The starting design is a 75-residue minibinder of three helices, set against a phosphohydrolase from a Bacteroidales bacterium.

Target sequence: MVARELHSGQKDKGGHDYFESHLLPVAKSGCSWKEKFVGFLHDAVEDTDYPLEVILQKVQSTLDSLAQRRDDAWKDEFHLIPPPGNSIFFPSEDDWKEIEEALKLLNHNTAPDRESYICRFRGHRLALQVKLNDMRSNMDISRIPSPSPRDLERLERYKSEYNTLTEMLRDTYK

Starting binder: SSSEELKEEFEDIVLEVVEEYLEESGDEDELVDEIMLAILMAIADQIYDVMKDSDESAEEKLAKLKDILESILNN

Structure prediction before any mutation:
């Protein structure tokens, strides 16, 4: 089993169902590679004991362990010299800063309350994009076959917050 | 458009390869699994950007993507 049950009050069917119900929608969202990257990692930040910096170190270590095989595969298929940095995928320093910031903002455990959590997204395009993708999945009531009154209250809060975050996202394009 | 269709097919290939890798690995570290998926999706985006305008058929592009990903994973 490659996945764990990570949601409260709801149980997905085994690790295969977690992959399909949670990871697959993130992959299929039509998002940029950064949106997908942050989307996959933010669950890990919230649900593990690892500090963010340890998670990012594991990401870098994994990239480094694959570097030669990535470069070899690229040369074999494309007959091209890899770009500077010796990898067919090499996030820039600015990319890493943007990813780290988004992961910090998405981790609700670091916010003092829900209102502060929502408000801190202002001006942070990548974090807003990822949060809205996540909220669309959570607002899909078809995943809960007999929603309780508590589920419906959560949905109304999500709708209000979704509208607020959508306005913030729109403002990042001004 | 055919470009949007090709990108979706690229994403499907990544998911296929990753699912097979995770089944074979037996890895219990979910963090490492999520990191691997995130990395391979980013690699596929880079490959897509190189290949999207090439003369090759969509079928040839998908086969190359799959070969690259499997080589990276040692499948």

All structures and outcomes here are computed predictions, not experimental measurements.

The binder's second helix supplies most of the interface, laying Ile35, Ala38, Ile39 and Ile43 along a largely nonpolar target surface that includes Phe37, Phe40, Val59 and Leu63. On the first helix, Glu11 and Asp12 form salt bridges with the target's Lys36 and Lys28. The third helix rests near target Arg69 and Phe78. Every substitution is in the binder, and each variant is compared with the baseline, the best design so far.

## Variant 1

Do tyrosine in place of Glu30 and methionine in place of Ile39 improve affinity? No, predicted affinity drops.

Neither residue at position 30 makes steady contact. Met39 keeps target Thr62 and Leu63 but trades Phe37 for Leu66. A flexible chain may fit less snugly than isoleucine, though either substitution could be responsible.

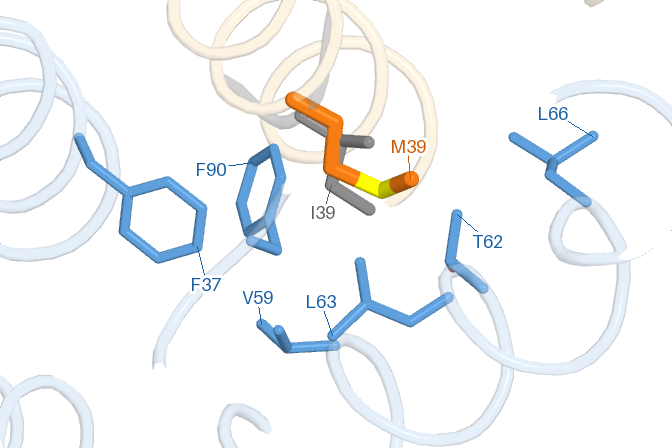
Methionine in place of Ile39 near target Phe37, Leu63 and Leu66, with the old side chain gray, the new one orange and target residues blue. The close-ups each come from a single predicted structure, whose polar contacts are dashed; the text follows the consensus of the predictions, so the two can differ.

## Variant 2

How do alanine in place of Glu34 and lysine in place of Ser71 alter the interaction? The predicted interaction is enhanced, and this becomes the baseline.

Ser71 only grazes the target, whereas Lys71 lies against its Ala73 and forms salt bridges with Asp76 and Glu77. Ala34 removes a charge from beside target Phe40 and Ala44. Both seem chemically favorable, but the pose also shifts, and neither earns separate credit.

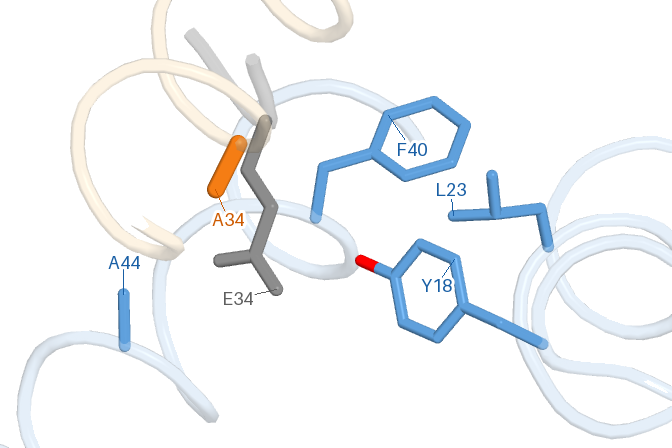
Alanine in place of Glu34, with target Leu23, Phe40 and Ala44.

## Variant 3

Are glutamine in place of Glu4 and leucine in place of Ile72 likely to harm binding? Yes, the prediction is weaker binding.

Gln4 merely brushes target Ser29. Leu72 keeps the backbone hydrogen bond to target Arg69 but loses Leu66, while binder Ile43 loses target Arg70. Moving the side chain's branch point may loosen this cluster.

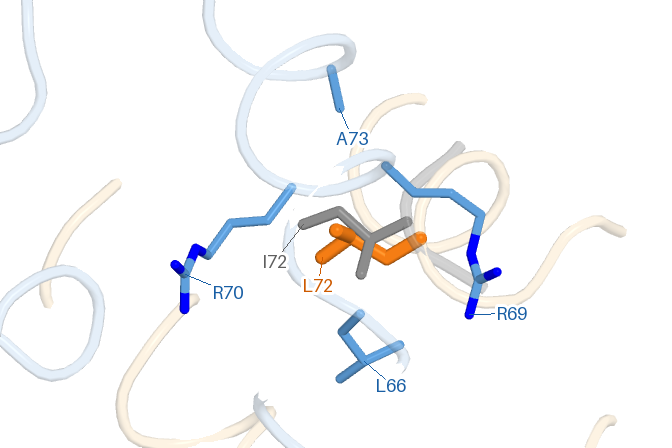
Leucine in place of Ile72, with target Leu66, Arg69 and Arg70.

## Variant 4

True or false: methionine in place of Ile35 and glutamine in place of Met36 change binding very little. False; predicted binding deteriorates sharply.

Met35 retains target Lys58 and Val59 but gives up Thr62, which position 36 only skims before and after. Poorer packing and a polar amide beside a nonpolar patch may both contribute, though so large a drop is hard to read from these contacts.

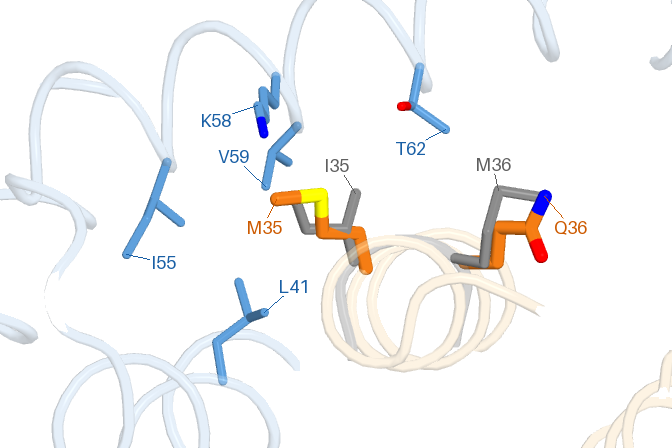
Methionine in place of Ile35 and glutamine in place of Met36, with target Lys58, Val59 and Thr62.

## Variant 5

Does histidine in place of both Glu11 and Ile68 improve affinity? No, computed affinity falls steeply.

His11 forfeits the salt bridge to target Lys36. His68 sits against target Trp74 and Phe78, where isoleucine meets Glu77 and Phe78, and the pose shifts. Losing a charge pair while putting a polar ring into a greasy site plausibly explains the fall.

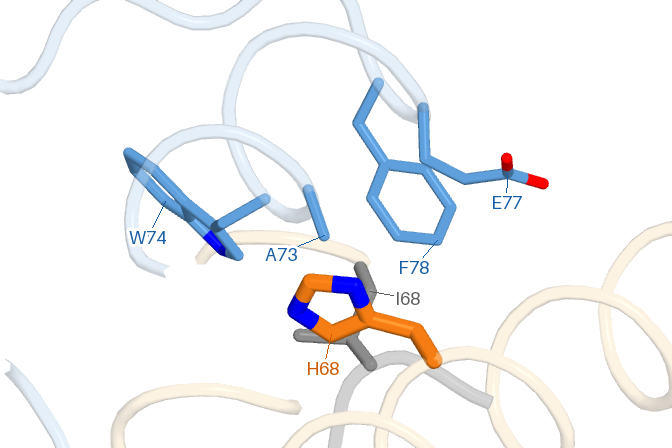
Histidine in place of Ile68, with target Trp74, Glu77 and Phe78.

## Variant 6

What does serine in place of Ala34 do to the interaction? It leaves the predicted interaction essentially unaltered, so alanine stays.

Both residues lightly touch target Phe40 and Ala44, and alanine also grazes Leu41. This loose contact apparently tolerates a small hydroxyl group.

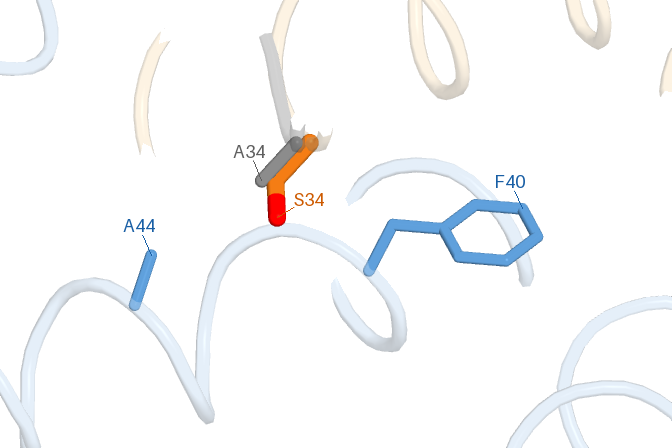
Serine in place of Ala34, with target Phe40 and Ala44.

## Variant 7

Are phenylalanine in place of Leu62 and methionine in place of Lys71 likely to be harmful? No, they are predicted to be neutral, and the baseline stands.

Position 62 makes no steady contact either way. Met71 lies against target Ala73 and Asp76 without lysine's salt bridges. Those charge pairs may therefore be dispensable, perhaps because water competes for them.

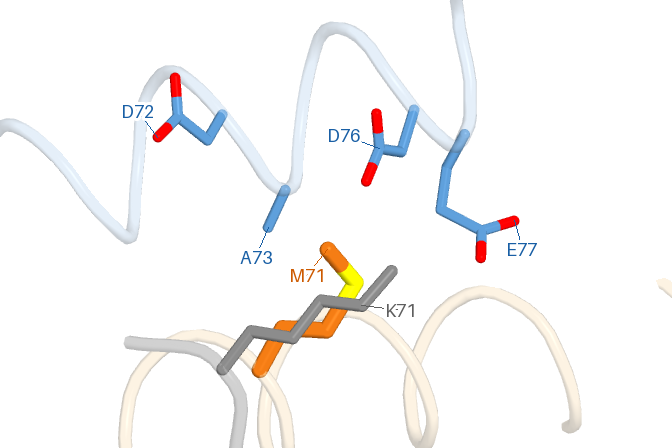
Methionine in place of Lys71, with target Ala73, Asp76 and Glu77.

## Variant 8

True or false: isoleucine in place of Glu30 and leucine in place of Ile39 barely affect binding. False; modelled binding deteriorates.

Ile30 loses a faint contact with target Tyr18. Leu39 keeps target Leu63 and exchanges Thr62 for Phe37 and Ile88, while binder Glu11 switches from target Lys36 to Lys28. Isoleucine's shape may suit position 39 best, but both alternatives arrive with a change at position 30.

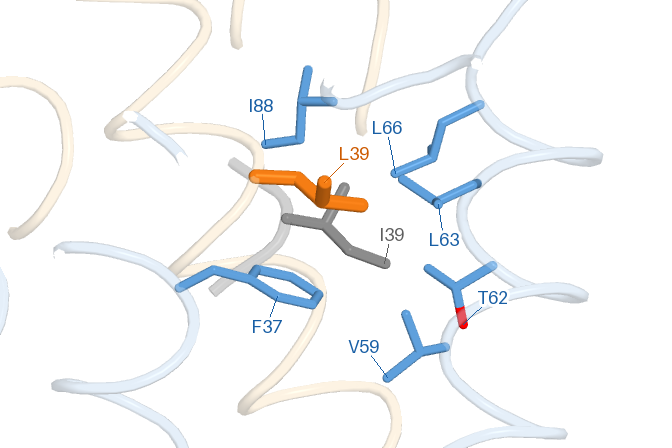
Leucine in place of Ile39, with target Phe37, Thr62, Leu63 and Ile88.

## Variant 9

Do asparagine in place of Glu11 and glycine in place of Ala34 raise affinity? No, affinity is expected to drop.

Neither new residue holds a steady contact, so the salt bridge to target Lys36 disappears, as it does with histidine. Glycine also tends to destabilize helices, a second possible cost.

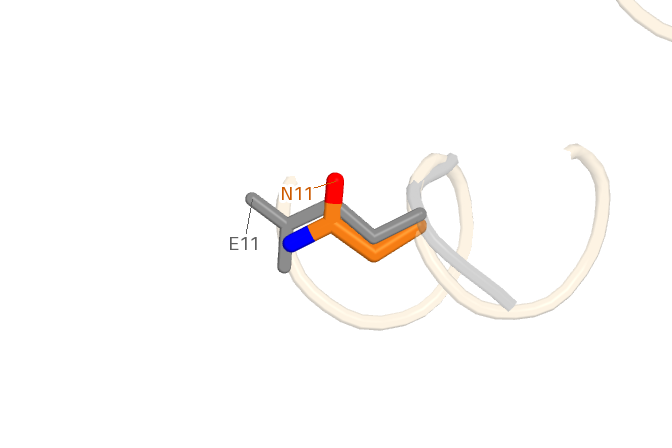
Asparagine in place of Glu11, with the old binder laid onto the new pose and no target residue close enough to draw.

## Variant 10

How does phenylalanine in place of Ile43 alter the interaction? The predicted interaction is greatly enhanced, making this the new baseline.

Isoleucine touches target Arg70 and Phe89. The ring keeps Arg70 and trades Phe89 for Leu63, Leu66 and Ala67, apparently filling nonpolar space that isoleucine leaves open. Binder Leu31, Ala34 and Met36 also gain contacts. This substitution is made alone, so the credit is its own.

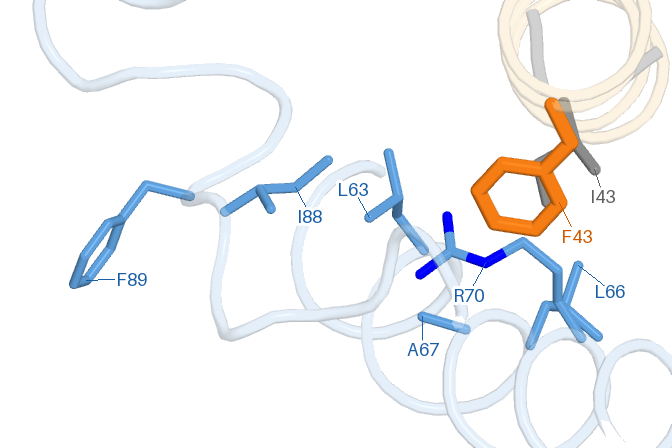
Phenylalanine in place of Ile43, with target Leu63, Leu66, Ala67 and Arg70.

## Variant 11

Should tyrosine in place of Glu19 and valine in place of Leu73 hurt binding? No, the predicted effect is neutral, and neither is kept.

Tyr19 adds target Met1 and His16 to the existing Phe19 contact, and position 73 still just grazes target Arg69. Binder Lys71 loses its bridge to target Asp76. Gains and losses at these edges may cancel.

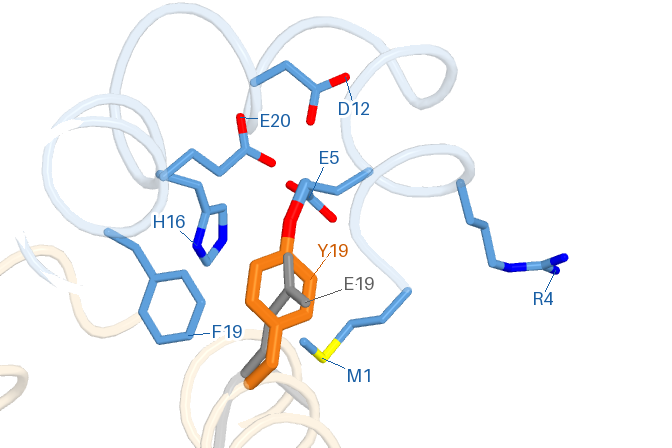
Tyrosine in place of Glu19, with target Met1, His16 and Phe19.

## Variant 12

True or false: tyrosine in place of Ala42 changes binding very little. True in the prediction, so the baseline stays.

Alanine touches only target Phe90. Tyrosine adds Trp33, Phe37, Leu63 and Pro91, and hydrogen-bonds to Phe90's backbone, while binder Leu37 loses target Phe19. The pocket evidently accepts a ring, but the contacts do not explain why this brings no clear gain.

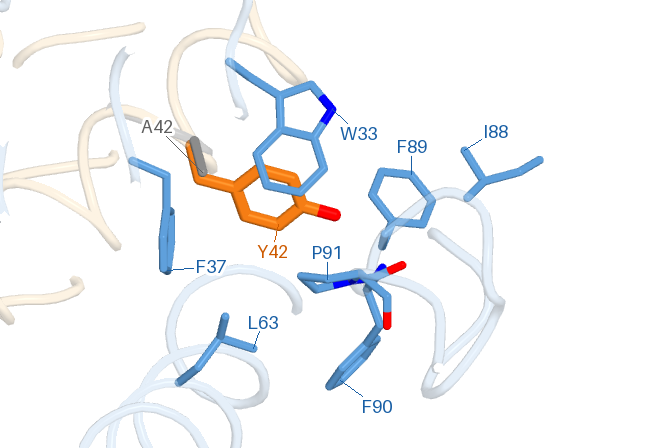
Tyrosine in place of Ala42, with target Trp33, Phe37, Phe90 and Pro91.

## Variant 13

Does tyrosine in place of both Leu37 and Ala42 improve affinity? Yes, predicted affinity improves, and both join the baseline.

Tyr42 makes the same contacts as before. Tyr37 keeps target Phe40 but gives up leucine's contacts with Phe19 and Leu23, and binder Leu15 now reaches Phe40 too. Since Tyr42 alone is neutral, the gain seems to need Tyr37, perhaps through aromatic packing, though it may depend on the pair.

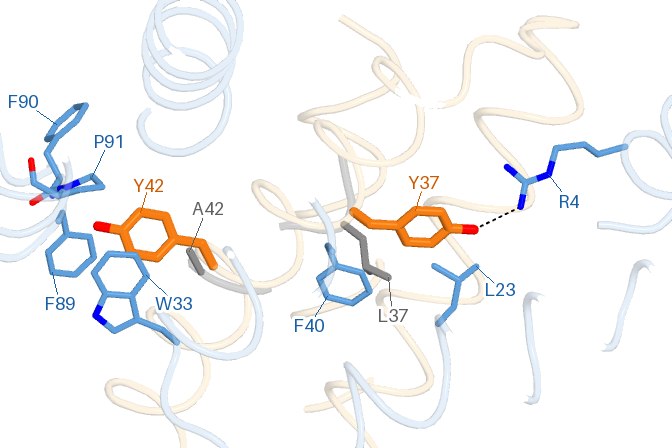
Tyrosine in place of Leu37 and Ala42, with target Trp33, Phe40 and Phe90.

## Variant 14

What do isoleucine in place of Glu19 and isoleucine in place of Ala38 do to the interaction? The modelled interaction is greatly diminished.

Ile19 loses glutamate's hydrogen bond to the backbone of target Met1. Ile38 adds target Phe40 to alanine's Phe37 and Leu41, while binder Leu15 and Glu30 lose contacts. The added bulk may wedge the helix away, although its effect is not isolated.

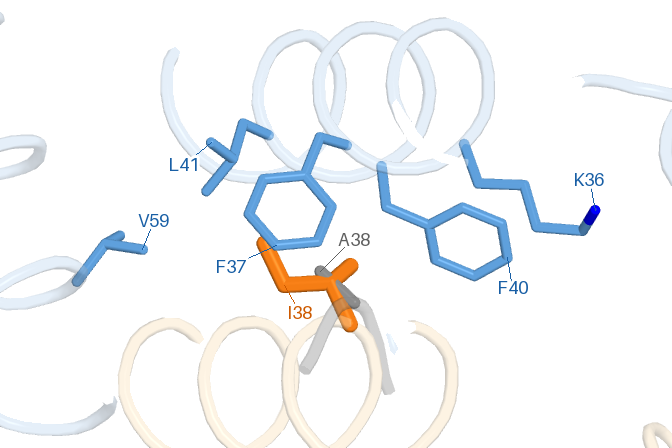
Isoleucine in place of Ala38, with target Phe37, Phe40 and Leu41.

## Variant 15

Are glutamine in place of Glu30 and glycine in place of Ala34 likely to be harmful? Yes, binding is predicted to weaken.

Gln30 leaves target Ala44 and the like-charged Asp47 to hydrogen-bond with Tyr18, which looks favorable. Gly34, however, loosens the contact with target Leu41. Glycine appears in two weaker variants and is a reasonable suspect, but every replacement of Glu30 also accompanies a predicted loss.

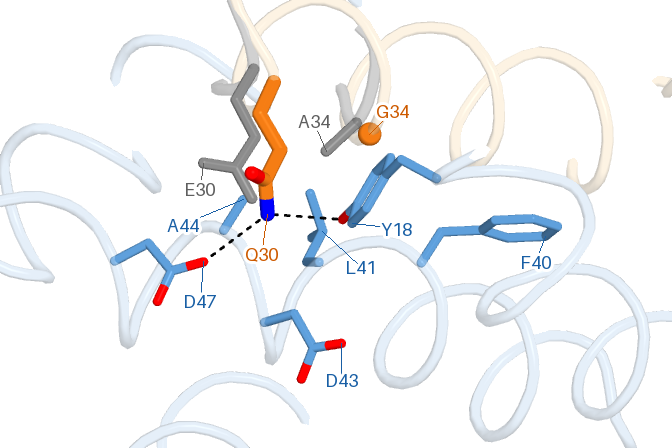
Glutamine in place of Glu30 and glycine in place of Ala34, with target Tyr18, Leu41 and Asp47.

## What the target wants

The best design is variant 13, carrying Ala34, Tyr37, Tyr42, Phe43 and Lys71. It is predicted to bind far better than the start, with a confidently modelled interface.

Final binder: SSSEELKEEFEDIVLEVVEEYLEESGDEDELVDAIMYAILMYFADQIYDVMKDSDESAEEKLAKLKDILEKILNN

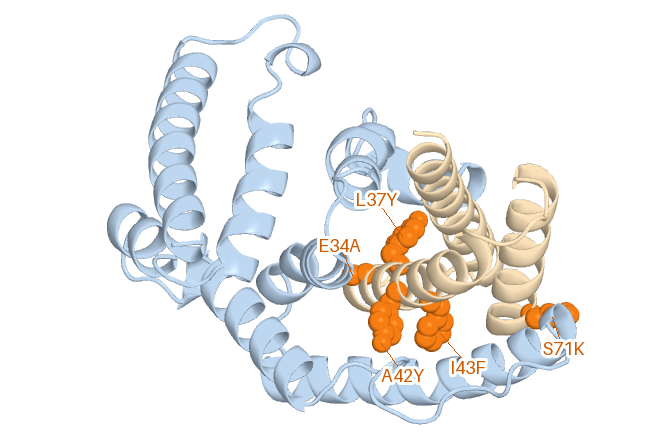
The final complex, with the target pale blue, the binder pale orange and side chains that differ from the start as orange spheres.

The predictions favor a nonpolar face on the binder's second helix, with side chains sized to each site. The clearest preference is phenylalanine at 43, against target Leu63, Leu66 and Ala67. Tyrosines at 37 and 42 help as a pair, facing target Phe40 and the pocket around Trp33 and Phe90. Position 34 takes alanine or serine, and lysine at 71 appears replaceable by methionine.

Paired substitutions suggest, less firmly, keeping isoleucine at binder positions 35, 39, 68 and 72, alanine at 38, glutamate at 30, and Glu11 opposite target Lys36. The predictions argue against glycine at 34, bulk at 38 and polar residues at 36 or 68, and extra contacts alone do not guarantee a better computed outcome.